# Reading a nanobody interface on a GIY-YIG protein

A phenylalanine on one of the target's strands offers its aromatic ring to the binder, in a site built from both strands and helices. The target is a bacterial GIY-YIG domain-containing protein, possibly one domain of it, and the binder is a nanobody with binding loops CDR1, CDR2 and CDR3.

Target sequence: MYFIYILQSLKDQRTYVGYTDNVERRLIQHNSGYVRSTKHRIPFKLVFTEEFEIPAEAKRRELYWKSGAGRRQLKEYFDK

Starting nanobody: EVQLVESGGGVVQPGGSLRLSCAASGFTVRLSNLYWYRQAAGIERELIARILIDGDIYYVDSVKGRFTISRDNSENTMYLQMNSLRAEDTGLYYCAKSTFSADGGFHNIWGQGTLVTVSS

Co-folded model of the target and the binder:
């Protein structure tokens, strides 16, 4: 099982989109400062996931959420 | 395939209790934002309770203190414990999961609903 996960930084309220096979382990890695790209933005909370059986589908969704269209949809979701 | 199936509805006297279940398949309850809605006749569905992925819980004022939302990850099931039921609680109760369309828009996946009737 493969996951797209979306975190929200409690420090800056902005999101981070990632891909993993274990969401709970990955969240711990982020919040422990082990992920260089996010270590200055911790702590994070998990706000959304999508589950996939096929890794190619999960990677396609990750690319979507990182795109301009995906960022706009996330903004609409969180601005409500 | 993502599915939600509500159960536990029925007829109860005012002051009584019911526990609704929302059995989930095709997704993980622990990793989801989940909602209970109800619909009285002639009215749009209204949110009554939610439990977010981070554990944050919300109730509308009309049910606060009487209803309790919870989830059981081992059974992949969400619950709504309804106590001190009133006639105005009569309606069709739905559970829902937030998801995204293929185009990325937010929407809910709904169960079929379970009927709760509180007889006066």
């Amino acid at each position: 099982m493969y996951f797209i996960y979306i975190l929200q930084s409690l420090k800056d309220q902005r999101t981070y989109v990632g891909y993993t096979d274990n969401v709970e382990r990955r969240l711990i890695q982020h919040n422990s400062g082990y992920v260089r790209s996010t270590k200055h933005r911790i702590p994070f909370k998990l706000v959304f996931t999508e589950e996939f059986e096929i890794p190619a589908e999960a990677k396609r969704r990750e690319l979507y959420w990182k795109s301009g269209a995906g960022r706009r949809q996330l903004k609409e979701y969180f601005d409500k | 395939e993502v599915q939600l199936v509500e159960s536990g509805g029925g007829v109860v006297q005012p002051g009584g209790s019911l526990r609704l279940s929302c059995a989930a398949s095709g997704f993980t309850v622990r990793l989801s934002n989940l909602y209970w809605y109800r619909q009285a006749a002639g009215i749009e569905r209204e949110l009554i309770a939610r439990i977010l992925i981070d554990g944050d819980i919300y109730y509308v004022d009309s049910v606060k203190g009487r209803f309790t939302i919870s989830r059981d990850n081992s059974e992949n099931t969400m619950y709504l414990q309804m106590n001190s039921l009133r006639a105005e609680d009569t309606g069709l109760y739905y559970c829902a999961k937030s998801t995204f369309s293929a185009d990325g828009g937010f929407h809910n996946i709904w169960g079929q609903g379970t009927l709760v009737t509180v007889s006066s």

All structures and binding outcomes here are computed predictions, and none has been measured. Residues are numbered sequentially along each chain, not by an antibody scheme. Each variant is made from the best design so far and compared with it, and edits carry forward only where stated.

1. What does T99E do in CDR3? The variant is expected to bind about as well as the start. Threonine and glutamate both only graze target Phe48. Binder Phe100 gains contact with target Gln73 and Tyr77, without a clear benefit.

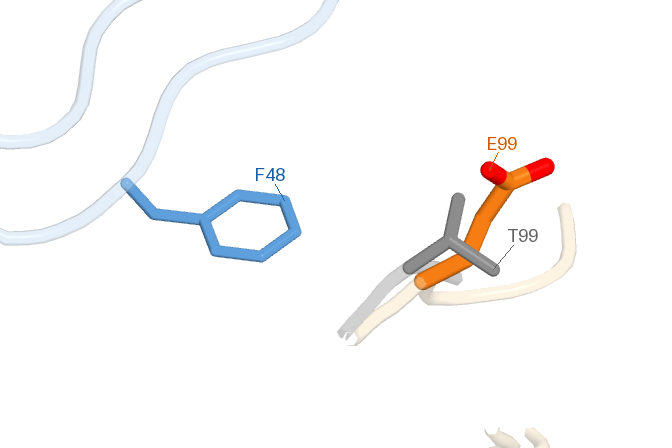
T99E is shown with target Phe48, with the old side chain gray, the new one orange and the target residue blue. The close-ups each come from a single predicted structure, whose polar contacts are dashed; the text counts only contacts that most of the models share.

2. How does N33T fare in CDR1? It is expected to give a weaker binder. Binder Asn33 hydrogen-bonds to the target's Val47 backbone and to Tyr77. The shorter threonine may not reach these partners, though the variant cannot be placed reliably enough to tell.

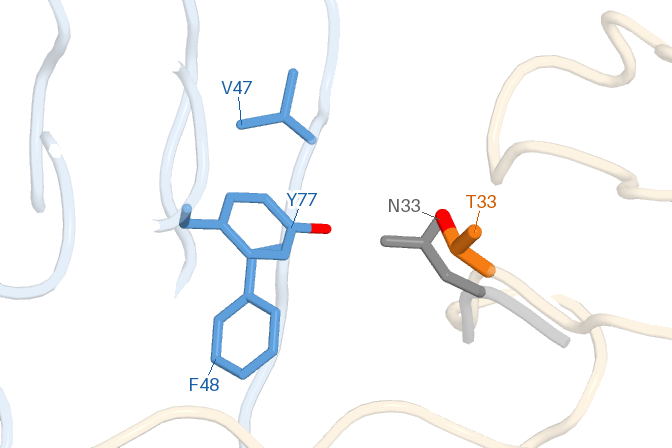
N33T is shown with target Val47, Phe48 and Tyr77.

3. What if G105Q gives a CDR3 glycine a side chain? Predicted binding is essentially unchanged. Glycine only brushes target Gln73, and glutamine, for all its length, does no more.

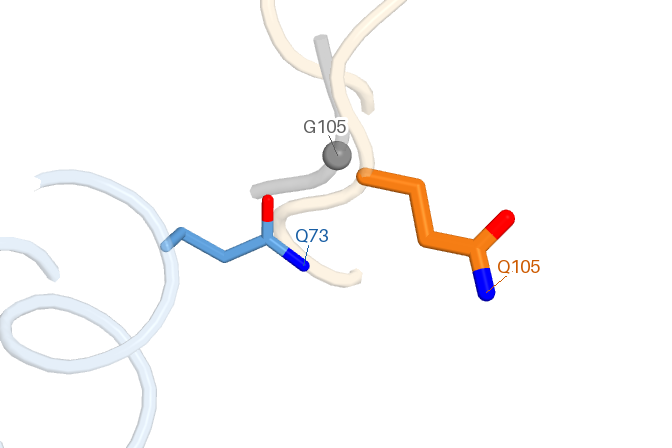
G105Q is shown with target Gln73.

4. Does Y35V in CDR1 make a difference? The variant is expected to be a comparable binder. Binder Tyr35 skims target Tyr77, while valine makes no lasting contact, so the ring seems to contribute little. Elsewhere, binder Phe100 gains target Tyr77, and binder Ile53 loses target Val47.

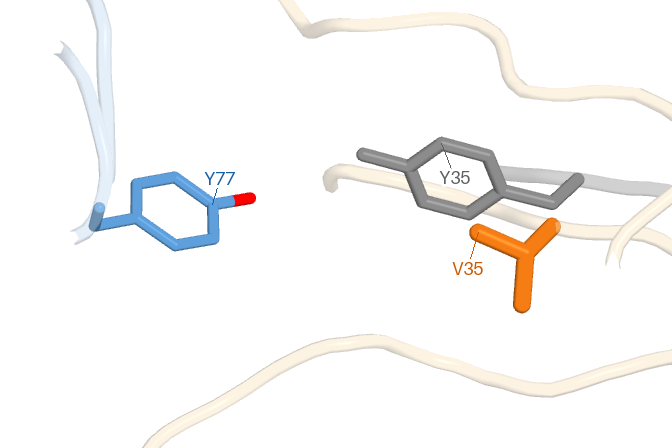
Y35V is shown with target Tyr77.

5. What happens when G105E adds a charge to CDR3? Expected binding stays about level. Glutamate hardly meets target Gln73 and forms no salt bridge, although binder Phe100 picks up contact with target Tyr77.

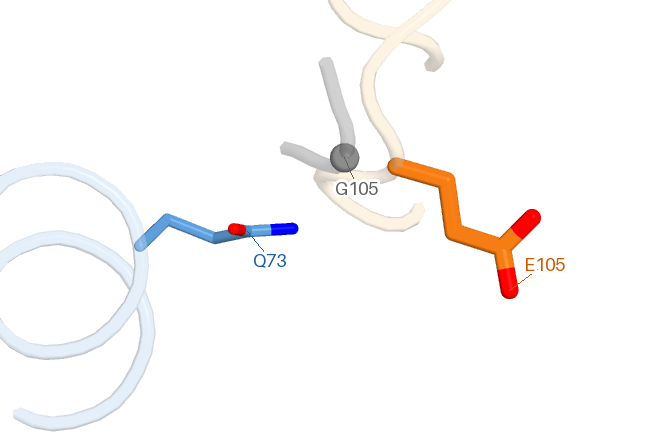
G105E is shown with target Gln73.

6. What comes of F100V in CDR3? It is expected to yield a similar binder. Valine rests against target Phe48 and Trp65 as phenylalanine does, suggesting that a smaller hydrophobic group suffices in this version of the loop.

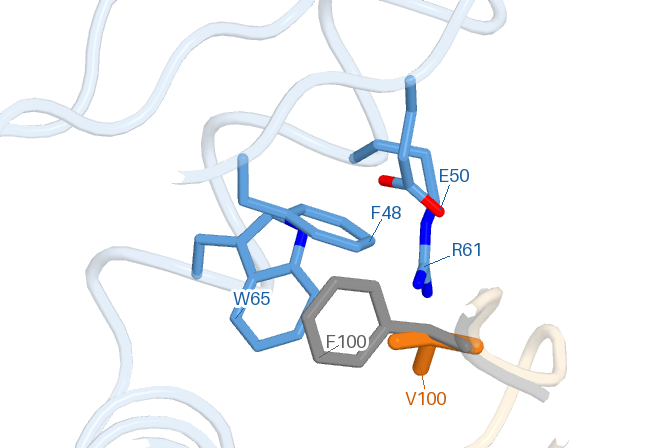
F100V is shown with target Phe48, Glu50, Arg61 and Trp65.

7. How does CDR3 respond to A102P? The variant is expected to be a much stronger binder and becomes the best design so far. Alanine grazes target Arg61, whereas proline presses against it. Binder Phe100 gains target Gln73 and binder Phe106 gains target Phe78, though binder Asn33 loses its hydrogen bond to target Tyr77. Proline restricts the backbone, which may hold the loop in a shape that suits the target's helices.

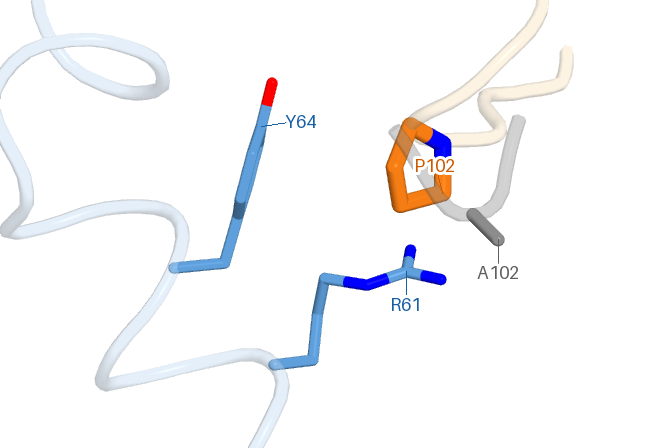
A102P is shown with target Arg61 and Tyr64.

8. What does I53V do in CDR2? It is expected to make a stronger binder, and the edit is kept. Isoleucine lies against target Leu46, Val47 and Phe48, while valine retains Leu46 and Val47. The smaller side chain may fit the strand more comfortably, but the contacts alone do not explain the gain.

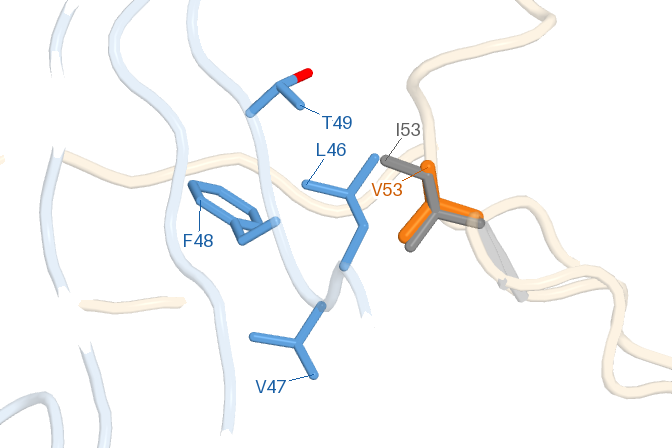
I53V is shown with target Leu46, Val47, Phe48 and Thr49.

9. What if T99G removes a CDR3 side chain? A much weaker binder is expected. Binder Thr99 only brushes target Phe48, yet the glycine variant has no dependable bound model. Threonine's branched side chain may help shape the loop, which glycine would leave more flexible.

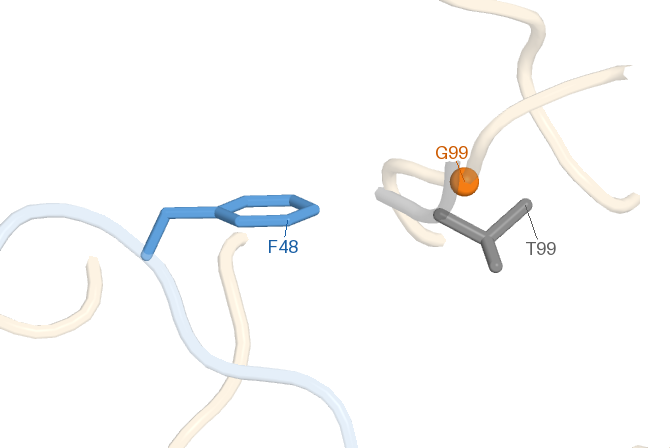
T99G is shown with target Phe48.

10. How does G105N fare in CDR3? This variant is expected to be a far weaker binder. Contact with target Gln73 stays marginal, but binder Phe100 and Pro102 lose target Tyr64, and binder Phe106 loses target Phe48. A salt bridge gained between binder Asp54 and target Lys45 does not compensate. Glutamine and glutamate are tolerated in the starting loop, so the cause could be asparagine itself or a less forgiving loop containing Pro102.

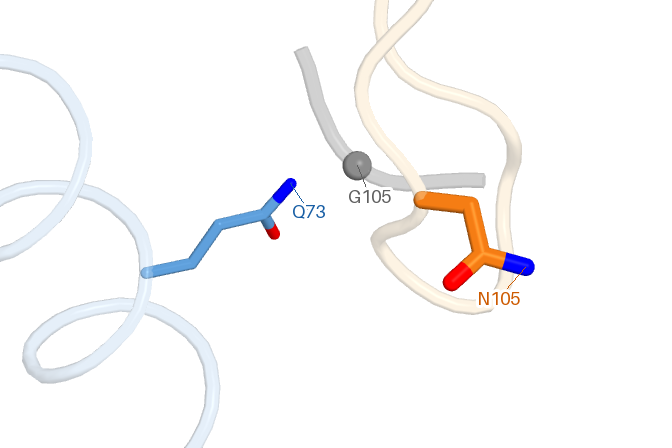
G105N is shown with target Gln73.

11. What follows from R30Y in CDR1? The result is expected to be a much weaker binder. Binder Arg30 lies along target Glu24 and forms a salt bridge with it, while the uncharged tyrosine scarcely touches it. Losing the charge pair is a likely cause, although binder Phe100 also loses target Phe48, and binder Pro102 loses target Tyr64.

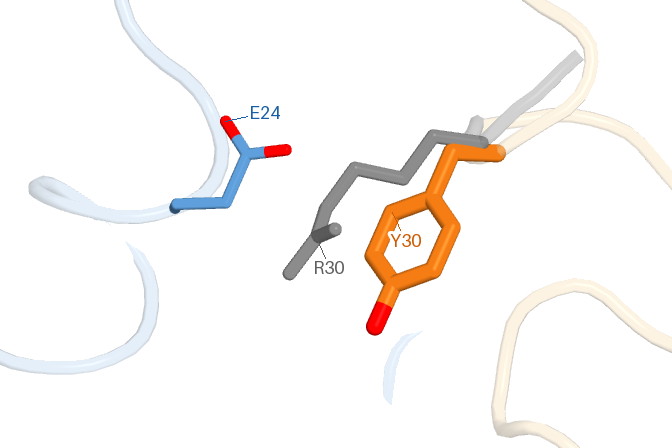
R30Y is shown with target Glu24.

12. Does S98G in CDR3 change the prediction? Yes, a far weaker binder is expected. Serine lightly touches target Phe48 and Tyr77, and glycine only Phe48. Binder Phe100 gains target Tyr77, and the backbones of binder Ser101 and Pro102 gain hydrogen bonds to target Arg61. However, Phe100 and Pro102 leave target Tyr64, and binder Phe106 leaves target Phe48. Added flexibility may let the loop settle into a poorer fit.

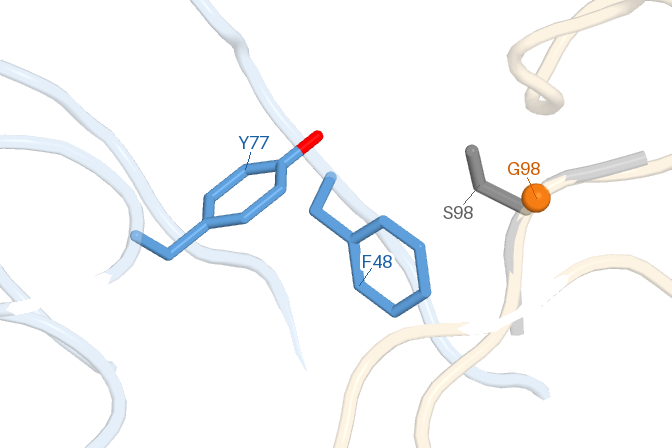
S98G is shown with target Phe48 and Tyr77.

13. What does the added hydroxyl of F100Y do? The variant is expected to be a weaker binder. Binder Phe100 sits among target Phe48, Arg61, Tyr64, Trp65 and Gln73. Tyrosine keeps all but Gln73 and hydrogen-bonds to Tyr64, while binder Pro102 loses its Tyr64 contact. The new bond apparently does not repay the disturbed packing.

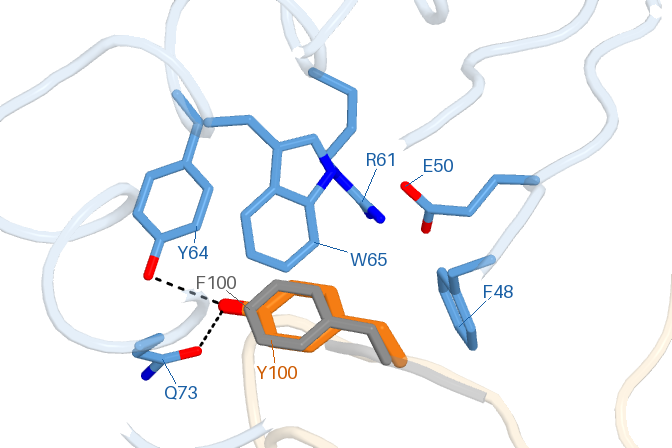
F100Y is shown with target Phe48, Glu50, Arg61, Tyr64, Trp65 and Gln73.

14. What comes of S98E in CDR3? It is expected to give a stronger binder and is carried forward. Where serine only skims target Phe48 and Tyr77, glutamate lies against both and hydrogen-bonds to Tyr77. Its methylene groups probably suit the aromatic rings while its carboxylate meets the tyrosine hydroxyl.

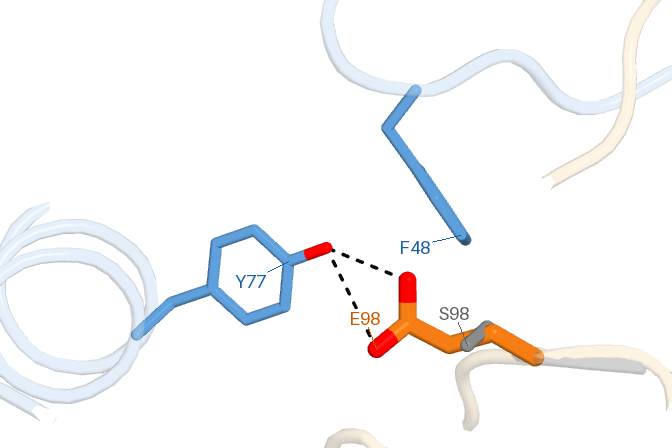
S98E is shown with target Phe48 and Tyr77.

15. How does E98I fare at the same position? A much weaker binder is expected. Isoleucine still rests on target Tyr77 but loses the hydrogen bond and the Phe48 contact. Binder Leu31, Phe100 and Pro102 also lose packing against target Thr49, Tyr64 and Arg61, respectively. Hydrophobic bulk seems a poor substitute for glutamate's reach and polar tip.

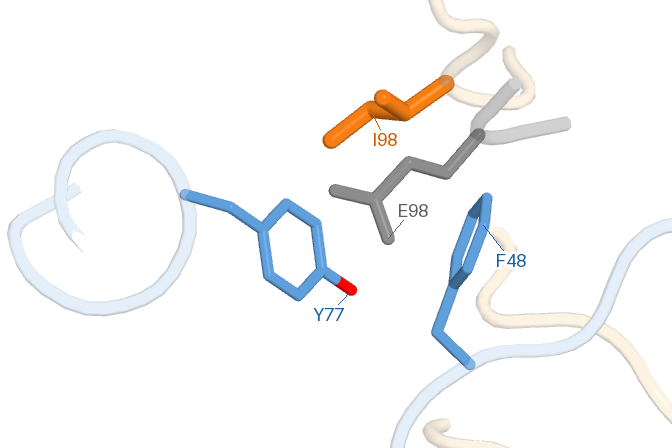
E98I is shown with target Phe48 and Tyr77.

16. What does T99E do in the present loop? This time the variant is expected to be a far weaker binder. Threonine's faint contact with target Phe48 disappears, and glutamate finds no steady partner. Binder Glu98 gains a salt bridge to target Lys80 and binder Phe100 gains target Tyr77, but binder Leu31, Phe100 and Pro102 lose the same packing as with E98I. Since T99E is neutral in the starting design, the loop may now depend more on threonine's shape, or be strained by adjacent negative charges.

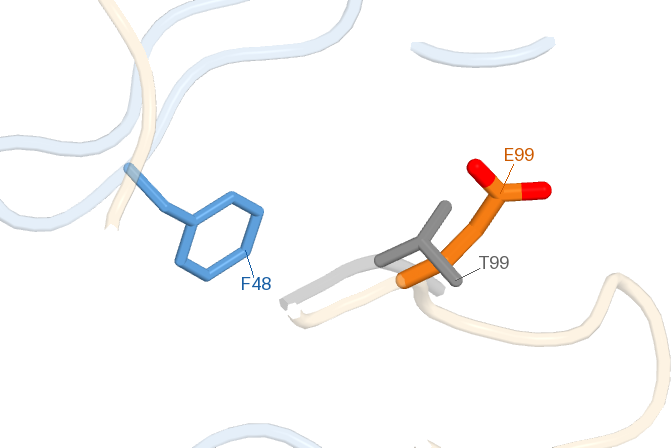
T99E is shown with target Phe48.

The best design overall carries I53V+S98E+A102P. It is expected to be a much stronger binder than the start, and its interface is modelled with confidence.

Final nanobody: EVQLVESGGGVVQPGGSLRLSCAASGFTVRLSNLYWYRQAAGIERELIARILVDGDIYYVDSVKGRFTISRDNSENTMYLQMNSLRAEDTGLYYCAKETFSPDGGFHNIWGQGTLVTVSS

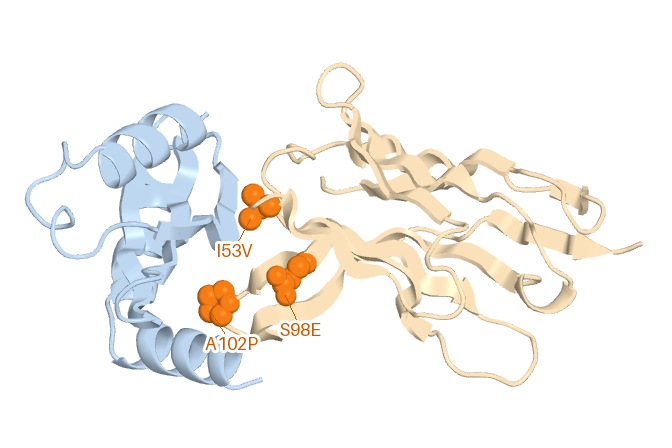
The whole final complex is shown with the target pale blue, the binder pale orange and the side chains changed by I53V+S98E+A102P as orange spheres.

The predictions favor a CDR3 that covers the target's aromatic surface. Binder Phe100 meets target Phe48, Tyr64, Trp65 and Gln73, while binder Phe106 meets target Phe48, Trp65 and Tyr77. Binder position 100 appears to suit a nonpolar side chain, position 102 a rigid proline against target Arg61 and Tyr64, and position 98 a glutamate that both packs and hydrogen-bonds to target Tyr77.

In the other loops, the predictions favor arginine at 30 to pair with target Glu24, asparagine at 33 for the target's Val47 backbone, and a compact valine at 53 against target Leu46 and Val47. Binder Thr28 hydrogen-bonds to target Glu51, and binder Leu31 nestles against target Phe3, Val23 and Thr49, though no variant tests these positions or Phe106.

The predictions disfavor glycine at binder positions 98 and 99, isoleucine at 98, threonine at 33 and tyrosine at 30 or 100. In the edited loop they also disfavor asparagine at 105 and glutamate at 99, so even positions with little target contact deserve care, probably because they help place their neighbors.